# Minibinder variants against a Bacillales site-specific integrase

The target was a site-specific integrase from Bacillales.

Target sequence: MRTEDIPRFLKASYQYNYIYYIFFKTLINTGIRKGEAAALQWSDIDFKEQTINITKTLDFTTKDAEELFGDTKTFSSRRTIMIPAPLAKDLLNHKKWQNENKLVLQESYKHDLDLVFTRTDGNFLPKSTLFNAFSRILKKVNISSLDIHSLRHTHAVLLLESGANLKYIQERLGHKSIEMTSNVYSHISDKINKDSISEFEKYMSNVLE

Starting binder sequence: GLSNDELIELLMKEGYEMMKEAYKDSDNLEGTEHTFEWIAERLKNSLKKSKNEKEFDKKNKKWLIFFKILGQ

Predicted starting complex, target first:
């Protein structure tokens, strides 16, 4: 998402539905995957330290409650990330709103999931619901069509441009190692080698005069 | 060797293929293209503002690694 579009997107999200606002704001401010956000439980958030613990992803394709979270034992993107103070404040306000819903709905509330991002009744947000809300908000504010995953790329670009190093970005996004094989890299390496021998040749011409 | 403009084009071509792989299961291919177009605009502006060849080569390598990160 273009940087200039972020404020009006978030404002329109807030006006559309606060549940989608807080979800999309979280993606923009953290760069986590849609499924990682959808799997967040309140126990994953440390409000004192302003951190989120990423340990699992939500499988939107299953109807089986025991399969709702992907295989957490093999989840390789485990990480703890810091969150901005404004996001932590919004998440606290969201938690207060959910606690009020728990009191109103009582037995009708899905207490067993304890998810951060839910329907009003505490059940998980379906993939189609997230997609439809995102598309409607973009259209309302005349932002070009985007996949929700683009908010993770938006976060990564903002980090890069703010001066964050590549290792920090890689770790925050949940990646451990990158192999450097590329035609571009090969051409850069050849250019550096040619420049280095040319500098040595120039130096030696002065030495040998 | 490749000129700076030729290196930018090669980086954009390889970066596109890396991002396309990350979006292969996307239901919104148009959105994927718009995301790449925005990122490509940012990298062009960054590389073209380079003061010298050394700065250009460092930035080019940095953007390549960045696309690798995005492609995972």
């Amino acid at each position: 998402m273009r940087t200039e579009d972020i404020p009006r997107f978030l404002k329109a999200s807030y006006q559309y539905n606060y549940i989608y606002y807080i979800f999309f704001k979280t993606l923009i401010n953290t760069g986590i995957r849609k499924g990682e956000a959808a799997a967040l439980q309140w126990s994953d958030i440390d409000f004192k330290e302003q951190t989120i613990n990423i340990t699992k992803t939500l499988d939107f394709t299953t109807k089986d409650a025991e399969e709702l979270f992907g295989d957490t034992k093999t989840f390789s993107s485990r990480r703890t990330i810091m969150i901005p103070a404004p996001l932590a404040k919004d998440l606290l306000n969201h938690k207060k709103w959910q606690n009020e819903n728990k009191l109103v709905l009582q037995e009708s509330y899905k207490h067993d999931l304890d998810l951060v991002f839910t329907r009003t009744d505490g059940n998980f947000l379906p993939k189609s619901t997230l997609f439809n809300a995102f598309s409607r908000i973009l259209k309302k504010v005349n932002i070009s069509s985007l996949d929700i995953h683009s908010l993770r790329h938006t976060h990564a670009v903002l980090l890069l441009e703010s001066g964050a190093n590549l290792k920090y970005i890689q770790e925050r996004l949940g990646h451990k190692s990158i192999e450097m094989t590329s035609n571009v890299y090969s051409h850069i390496s050849d250019k550096i080698n040619k420049d280095s021998i040319s500098e040595f040749e120039k130096y030696m011409s002065n030495v040998l005069e | 060797g490749l000129s700076n403009d030729e290196l930018i084009e090669l980086l954009m071509k390889e970066g596109y293929e890396m991002m396309k792989e990350a979006y292969k299961d996307s239901d919104n291919l148009e959105g994927t293209e718009h995301t790449f177009e925005w990122i490509a605009e940012r990298l062009k502006n960054s590389l073209k503002k380079s003061k010298n060849e050394k700065e250009f080569d460092k930035k080019n390598k940095k953007w390549l690694i960045f696309f690798k990160i995005l492609g995972q």

All structures and binding outcomes here were computed from models of the complex, not measured.

Round 1. The binder mutation p.Asn28Asp was predicted to bind far more weakly than the starting design, which remained the running best. From a loop, Asn28 had hydrogen-bonded to target Ser145 and the Leu146 backbone while resting against Asp147. The variant could not be placed reliably. Aspartate lacks the amide's hydrogen-bond donor, and its charge was probably unwelcome beside target Asp147.

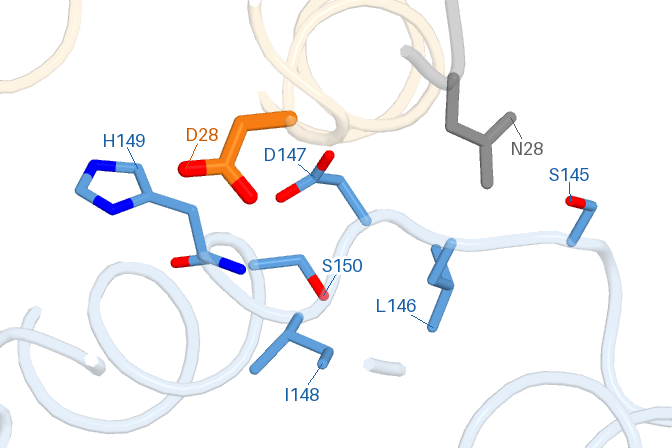
p.Asn28Asp overlaid on the earlier pose, with the old side chain gray, the new one orange, and target residues including Ser145, Leu146 and Asp147 blue. The close-ups each come from a single predicted structure, whose polar contacts are dashed; some don't hold up in repeat predictions, and the text doesn't count them.

Round 2. With p.Phe66Trp in helix 3, predicted binding was again much weaker. Phe66 had nestled among target Ala156, Val157, Leu160 and Leu166. No dependable pose emerged for the variant, suggesting that this nonpolar patch had too little room for an indole.

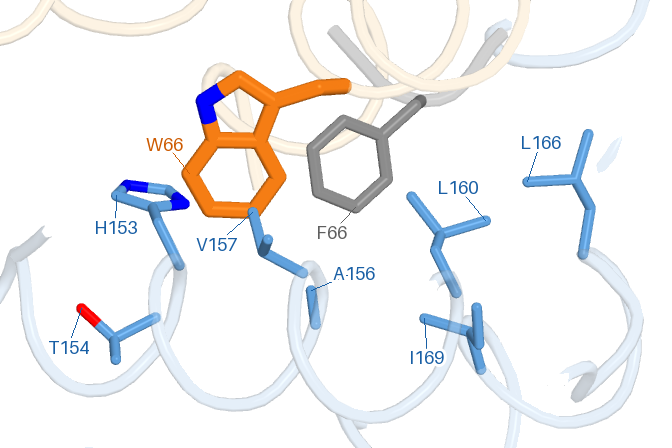
p.Phe66Trp among target Ala156, Val157, Leu160 and Leu166.

Round 3. Introducing p.Ile39Gln in helix 2 sharply weakened predicted binding. Ile39 had leaned on target Val157, whereas the variant's position on the target was uncertain. A polar amide likely made a poor partner for valine, which offers no side-chain hydrogen bonds to replace those with water.

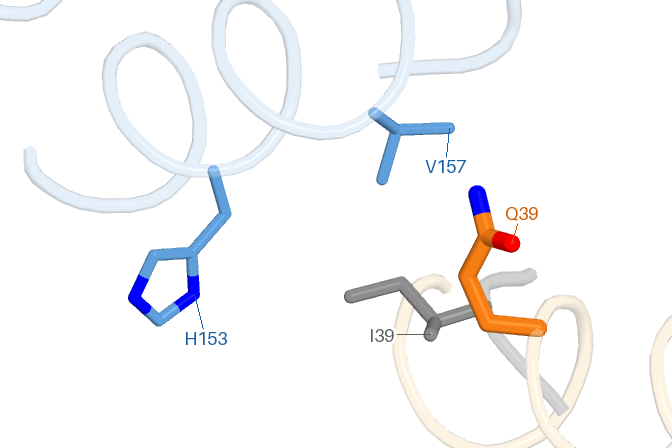
p.Ile39Gln overlaid on the earlier pose beside target His153 and Val157.

Round 4. The helix 3 variant p.Lys61Ile was predicted to bind far more tightly and became the running best. Lys61 had only grazed target Tyr185 and Ile188, and Ile61 merely brushed target Tyr203, though binder Phe66 gained contact with target Ile169. These small shifts hardly explained so large a gain. Removing a charge from nonpolar surroundings may have lowered the cost of shedding water.

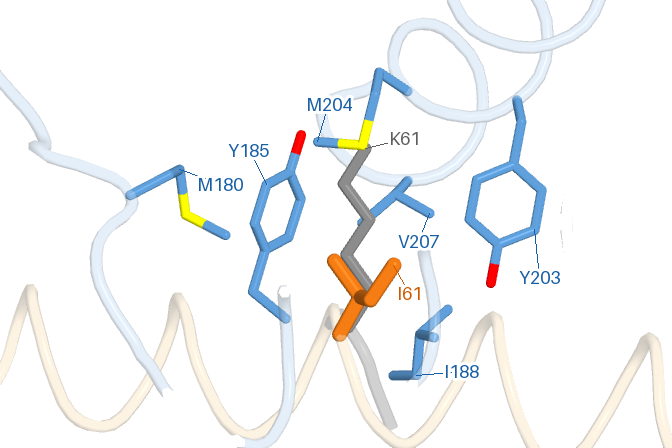
p.Lys61Ile near target Tyr185, Ile188 and Tyr203.

Round 5. Together, p.Asn4Leu, p.Glu30Asp and p.Lys58Glu, one in each helix, made modelled binding much weaker than that of the running best. Binder positions 4 and 58 had no lasting target contact before or after, and position 30 stayed at the fringe of target Ser145. Binder Phe66 lost target Ile169, but the contacts otherwise left the drop unexplained.

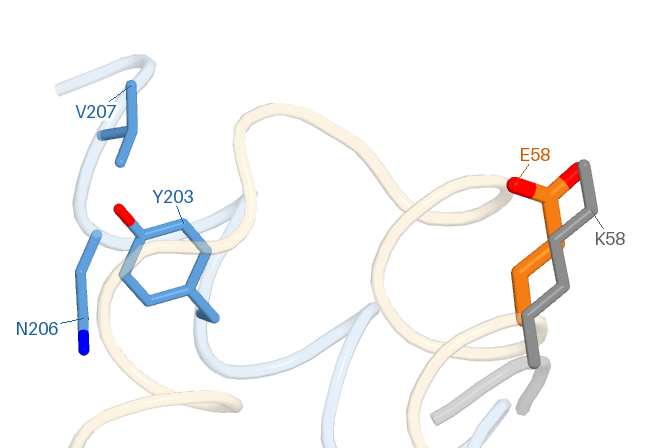
p.Lys58Glu with target Tyr203, Asn206 and Val207.

Round 6. The combination of p.Leu10Gln, p.Glu30Pro and p.Leu70Gln was predicted to bind far more weakly. In the running best, Leu10 had no stable partner, Glu30 skimmed target Ser145, and Leu70 lay against target His153. The variant gave no trustworthy pose. Proline may have disturbed helix 2, or glutamine may have spoiled the packing at position 70, but neither was tested alone.

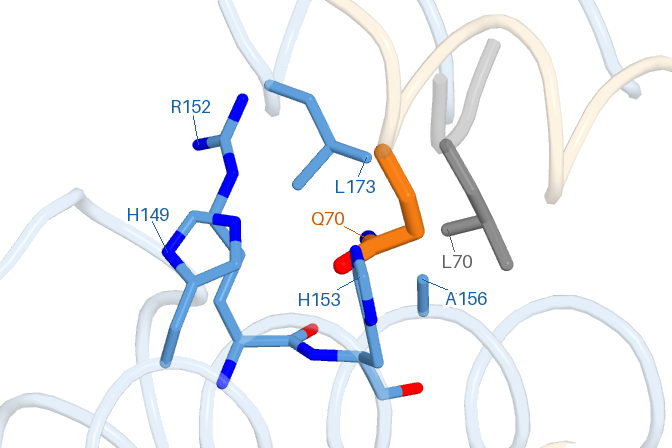
p.Leu70Gln overlaid on the earlier pose near target His153, Ala156 and Leu173.

Round 7. On its own, p.Asn28His weakened predicted binding. The new ring in the binder loop touched target Phe131 and Asp147 but gave up the hydrogen bonds to Ser145 and the Leu146 backbone. A salt bridge from binder Asp27 to target Lys127 also disappeared. Taken with round 1, this suggested that the site preferred asparagine's small, neutral amide.

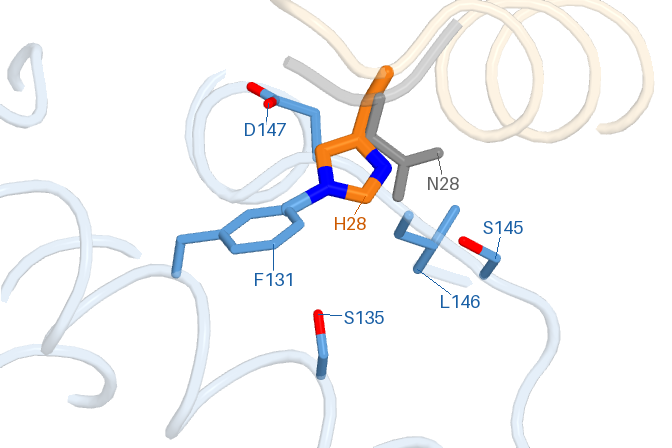
p.Asn28His beside target Phe131, Ser145, Leu146 and Asp147.

Round 8. Much weaker binding was predicted for p.Leu11Met, p.Glu41Trp and p.Leu64Tyr together. In helix 1, Met11 picked up target Val184, and in helix 3, Tyr64 added target Ser182 and Tyr185 to leucine's contact with Val184. In helix 2, however, Trp41 found no steady partner where Glu41 had formed a salt bridge with target Arg2. That loss, or crowding by tyrosine, may have outweighed the added packing.

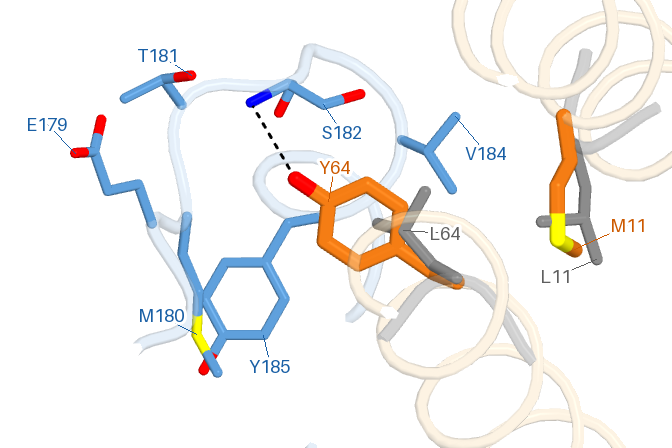
p.Leu64Tyr and p.Leu11Met around target Ser182, Val184 and Tyr185.

Round 9. A variant carrying p.Thr32His, p.His34Arg and p.Gly71Tyr was predicted to bind more tightly, and all three mutations were carried forward. In helix 2, His32 settled against target Asp147, which threonine had scarcely reached, while Arg34 preserved the contacts with target Ser144 and the Ser145 backbone. In helix 3, Tyr71 laid a ring against target His153, where glycine had offered nothing. Binder Tyr23 also gained a hydrogen bond to target His149, although binder Ser26 lost one to target Asp147. Filling unused space plausibly helped, but no single mutation could be credited.

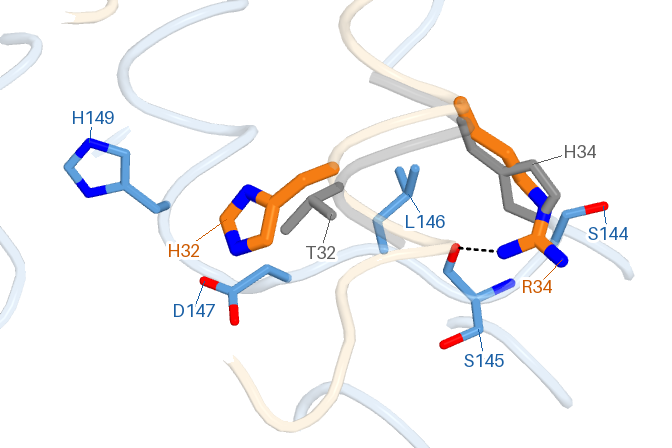
p.His34Arg and p.Thr32His along target Ser144, Ser145 and Asp147.

Round 10. Predicted binding was essentially unchanged by p.Glu14Phe, which was not kept. Glu14 in helix 1 had hydrogen-bonded to target Ser182 and the backbone of Asn183 and Val184. Phe14 instead met target Tyr185, Ile188, Ile192 and Phe200, and the contacts of binder Leu2, Leu7 and Leu10 shifted too. The helix apparently traded a polar attachment for a comparable nonpolar one.

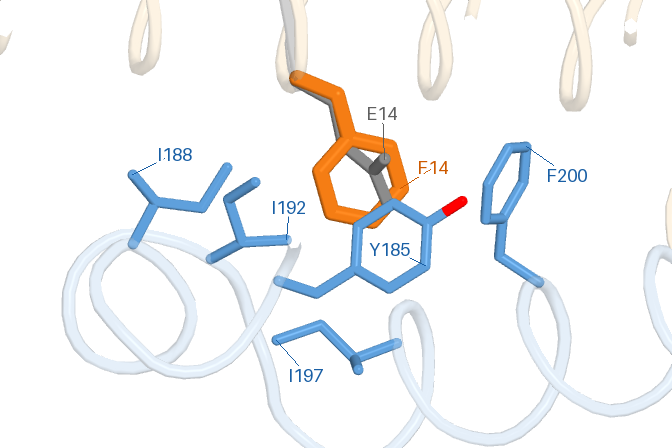
p.Glu14Phe near target Tyr185, Ile188, Ile192 and Phe200, with the old binder overlaid on the new pose.

Round 11. Combining p.Ile39Tyr, p.Glu53Leu and p.Lys62Val greatly weakened computed binding. Binder Tyr39 kept target Val157 and added His153, and binder Val62 still touched target Leu166. Leu53 in helix 3, though, could not maintain glutamate's salt bridge to target Lys191, and binder Asn28 lost its bond to the target Leu146 backbone. The missing charge pair and the bulk at position 39 were both possible causes.

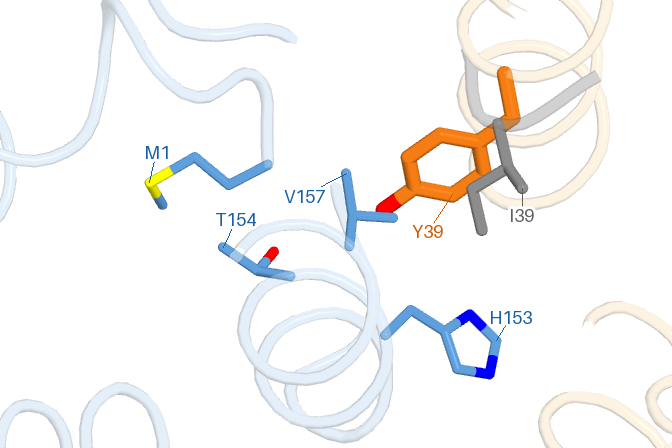
p.Ile39Tyr beside target His153, Thr154 and Val157.

Round 12. With p.Leu10Tyr, p.Leu11Phe and p.His32Glu, the design was predicted to bind more weakly. In helix 1, Tyr10 left target Asn183 and Val184 for His187, Phe11 stayed on target Val184, and Glu14 lost hydrogen bonds to target Ser182 and Asn183. Binder Glu32 placed a negative charge near target Asp147, where histidine had packed, so repulsion may have contributed.

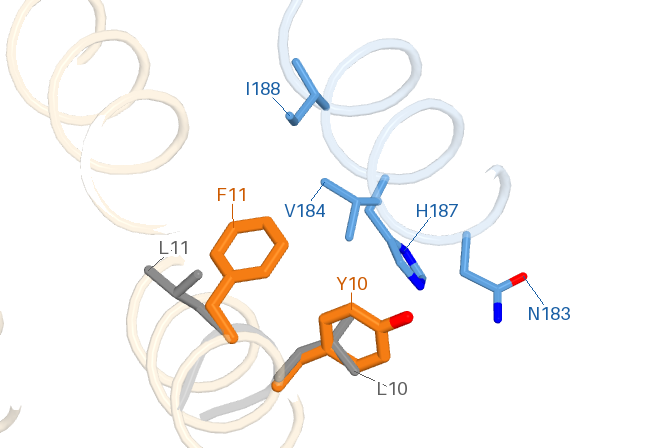
p.Leu10Tyr and p.Leu11Phe near target Asn183, Val184 and His187.

Round 13. The set of p.Leu2Phe, p.Leu10Phe and p.Leu64Gly left predicted binding about the same, and the running best stood. Near the binder's N-terminus, Phe2 retained target His187, and Phe10 moved there from target Asn183 and Val184. Binder Gly64 nearly lost touch with target Ser182, and binder Glu14 again shed hydrogen bonds. Either these contacts mattered little or gains, such as binder Lys62 reaching target Leu160, offset them.

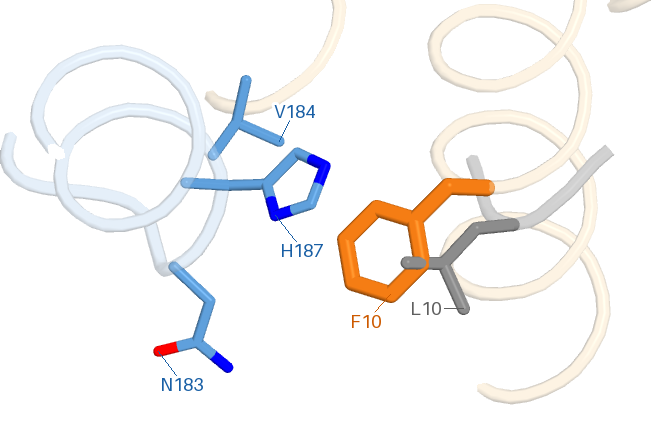
p.Leu10Phe with target Asn183, Val184 and His187.

Round 14. Tighter binding was predicted for p.Ser46Ala, p.Asn60Val and p.Trp63Tyr, and this variant became the running best. Position 46 in helix 2 had no steady target contact either way. In helix 3, Val60 and Tyr63 kept their predecessors' partners, target Ile188 and Leu160 respectively. Added packing included binder Ile39 on target His153 and binder Lys62 on target Leu160. Valine may have suited its nonpolar partner better, and alanine may have steadied the helix, but their effects were not separated.

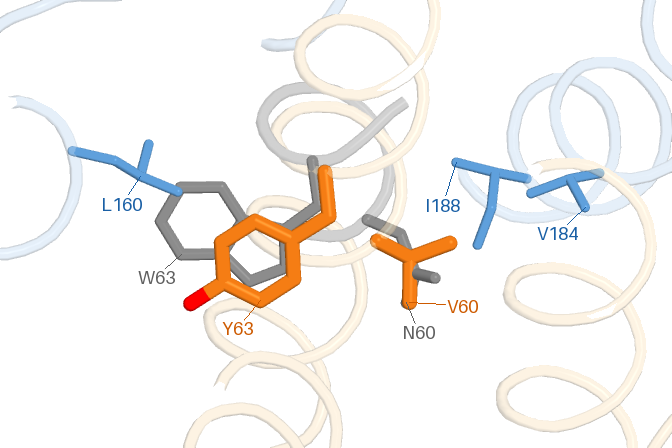
p.Asn60Val and p.Trp63Tyr with target Leu160, Val184 and Ile188.

Round 15. The mutations p.Ile61Ser, p.Lys68Thr and p.Leu70Phe, all in helix 3, gave a design predicted to bind far more weakly. By now Ile61 sat against target Tyr185, Ile188 and Tyr203, whereas serine only skimmed Ile188. Binder Thr68 lacked lysine's hydrogen bonds to the target backbone at Glu179 and Thr181. Binder Phe70 spread from target His153 onto Ala156, Val157 and Leu173 without rescuing the design. A need for a nonpolar side chain at position 61 would agree with round 4, though any of the three could have contributed.

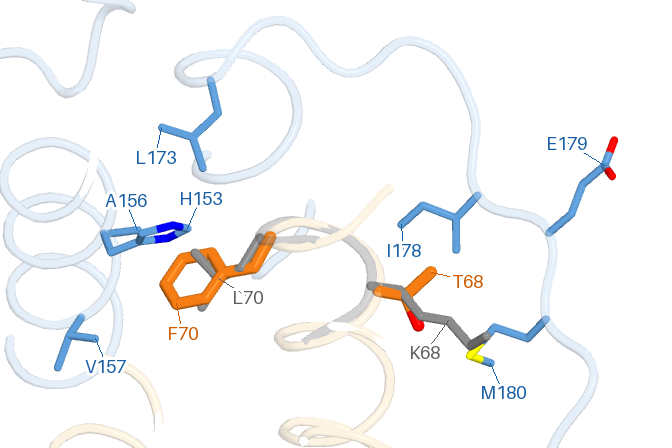
p.Lys68Thr and p.Leu70Phe near target His153, Leu173, Glu179 and Met180.

The best design overall came from round 14 and was predicted to bind far more tightly than the start. It carried p.Thr32His, p.His34Arg, p.Ser46Ala, p.Asn60Val, p.Lys61Ile, p.Trp63Tyr and p.Gly71Tyr.

Final binder sequence: GLSNDELIELLMKEGYEMMKEAYKDSDNLEGHERTFEWIAERLKNALKKSKNEKEFDKKVIKYLIFFKILYQ

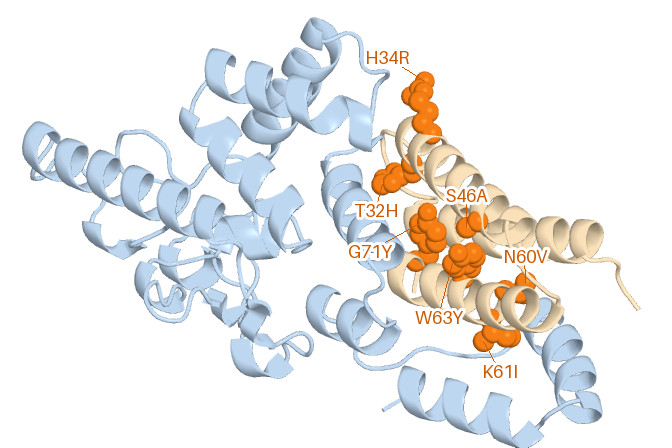
The final complex, with the target pale blue, the binder pale orange, and side chains that differ from the start as orange spheres.

Against this target, the predictions favored a nonpolar core of well-sized side chains. Single mutations supported binder Phe66 among target Ala156, Val157, Leu160 and Leu166, binder Ile39 on target Val157, and binder Ile61 near target Tyr185, Ile188 and Tyr203. They also favored a neutral amide at binder position 28, hydrogen-bonded to the target loop at Ser145 and Leu146.

Grouped mutations gave less direct support for packing by binder His32, Val60 and Tyr71, for backbone hydrogen bonds from binder Lys68, and for acidic residues at binder positions 41 and 53 facing target Arg2 and Lys191. Binder positions 2, 10, 14 and 64 tolerated some substitutions. The predictions argued against negative charge near target Asp147, polar side chains at binder positions 39 and 61, and enlarging binder Phe66 to tryptophan.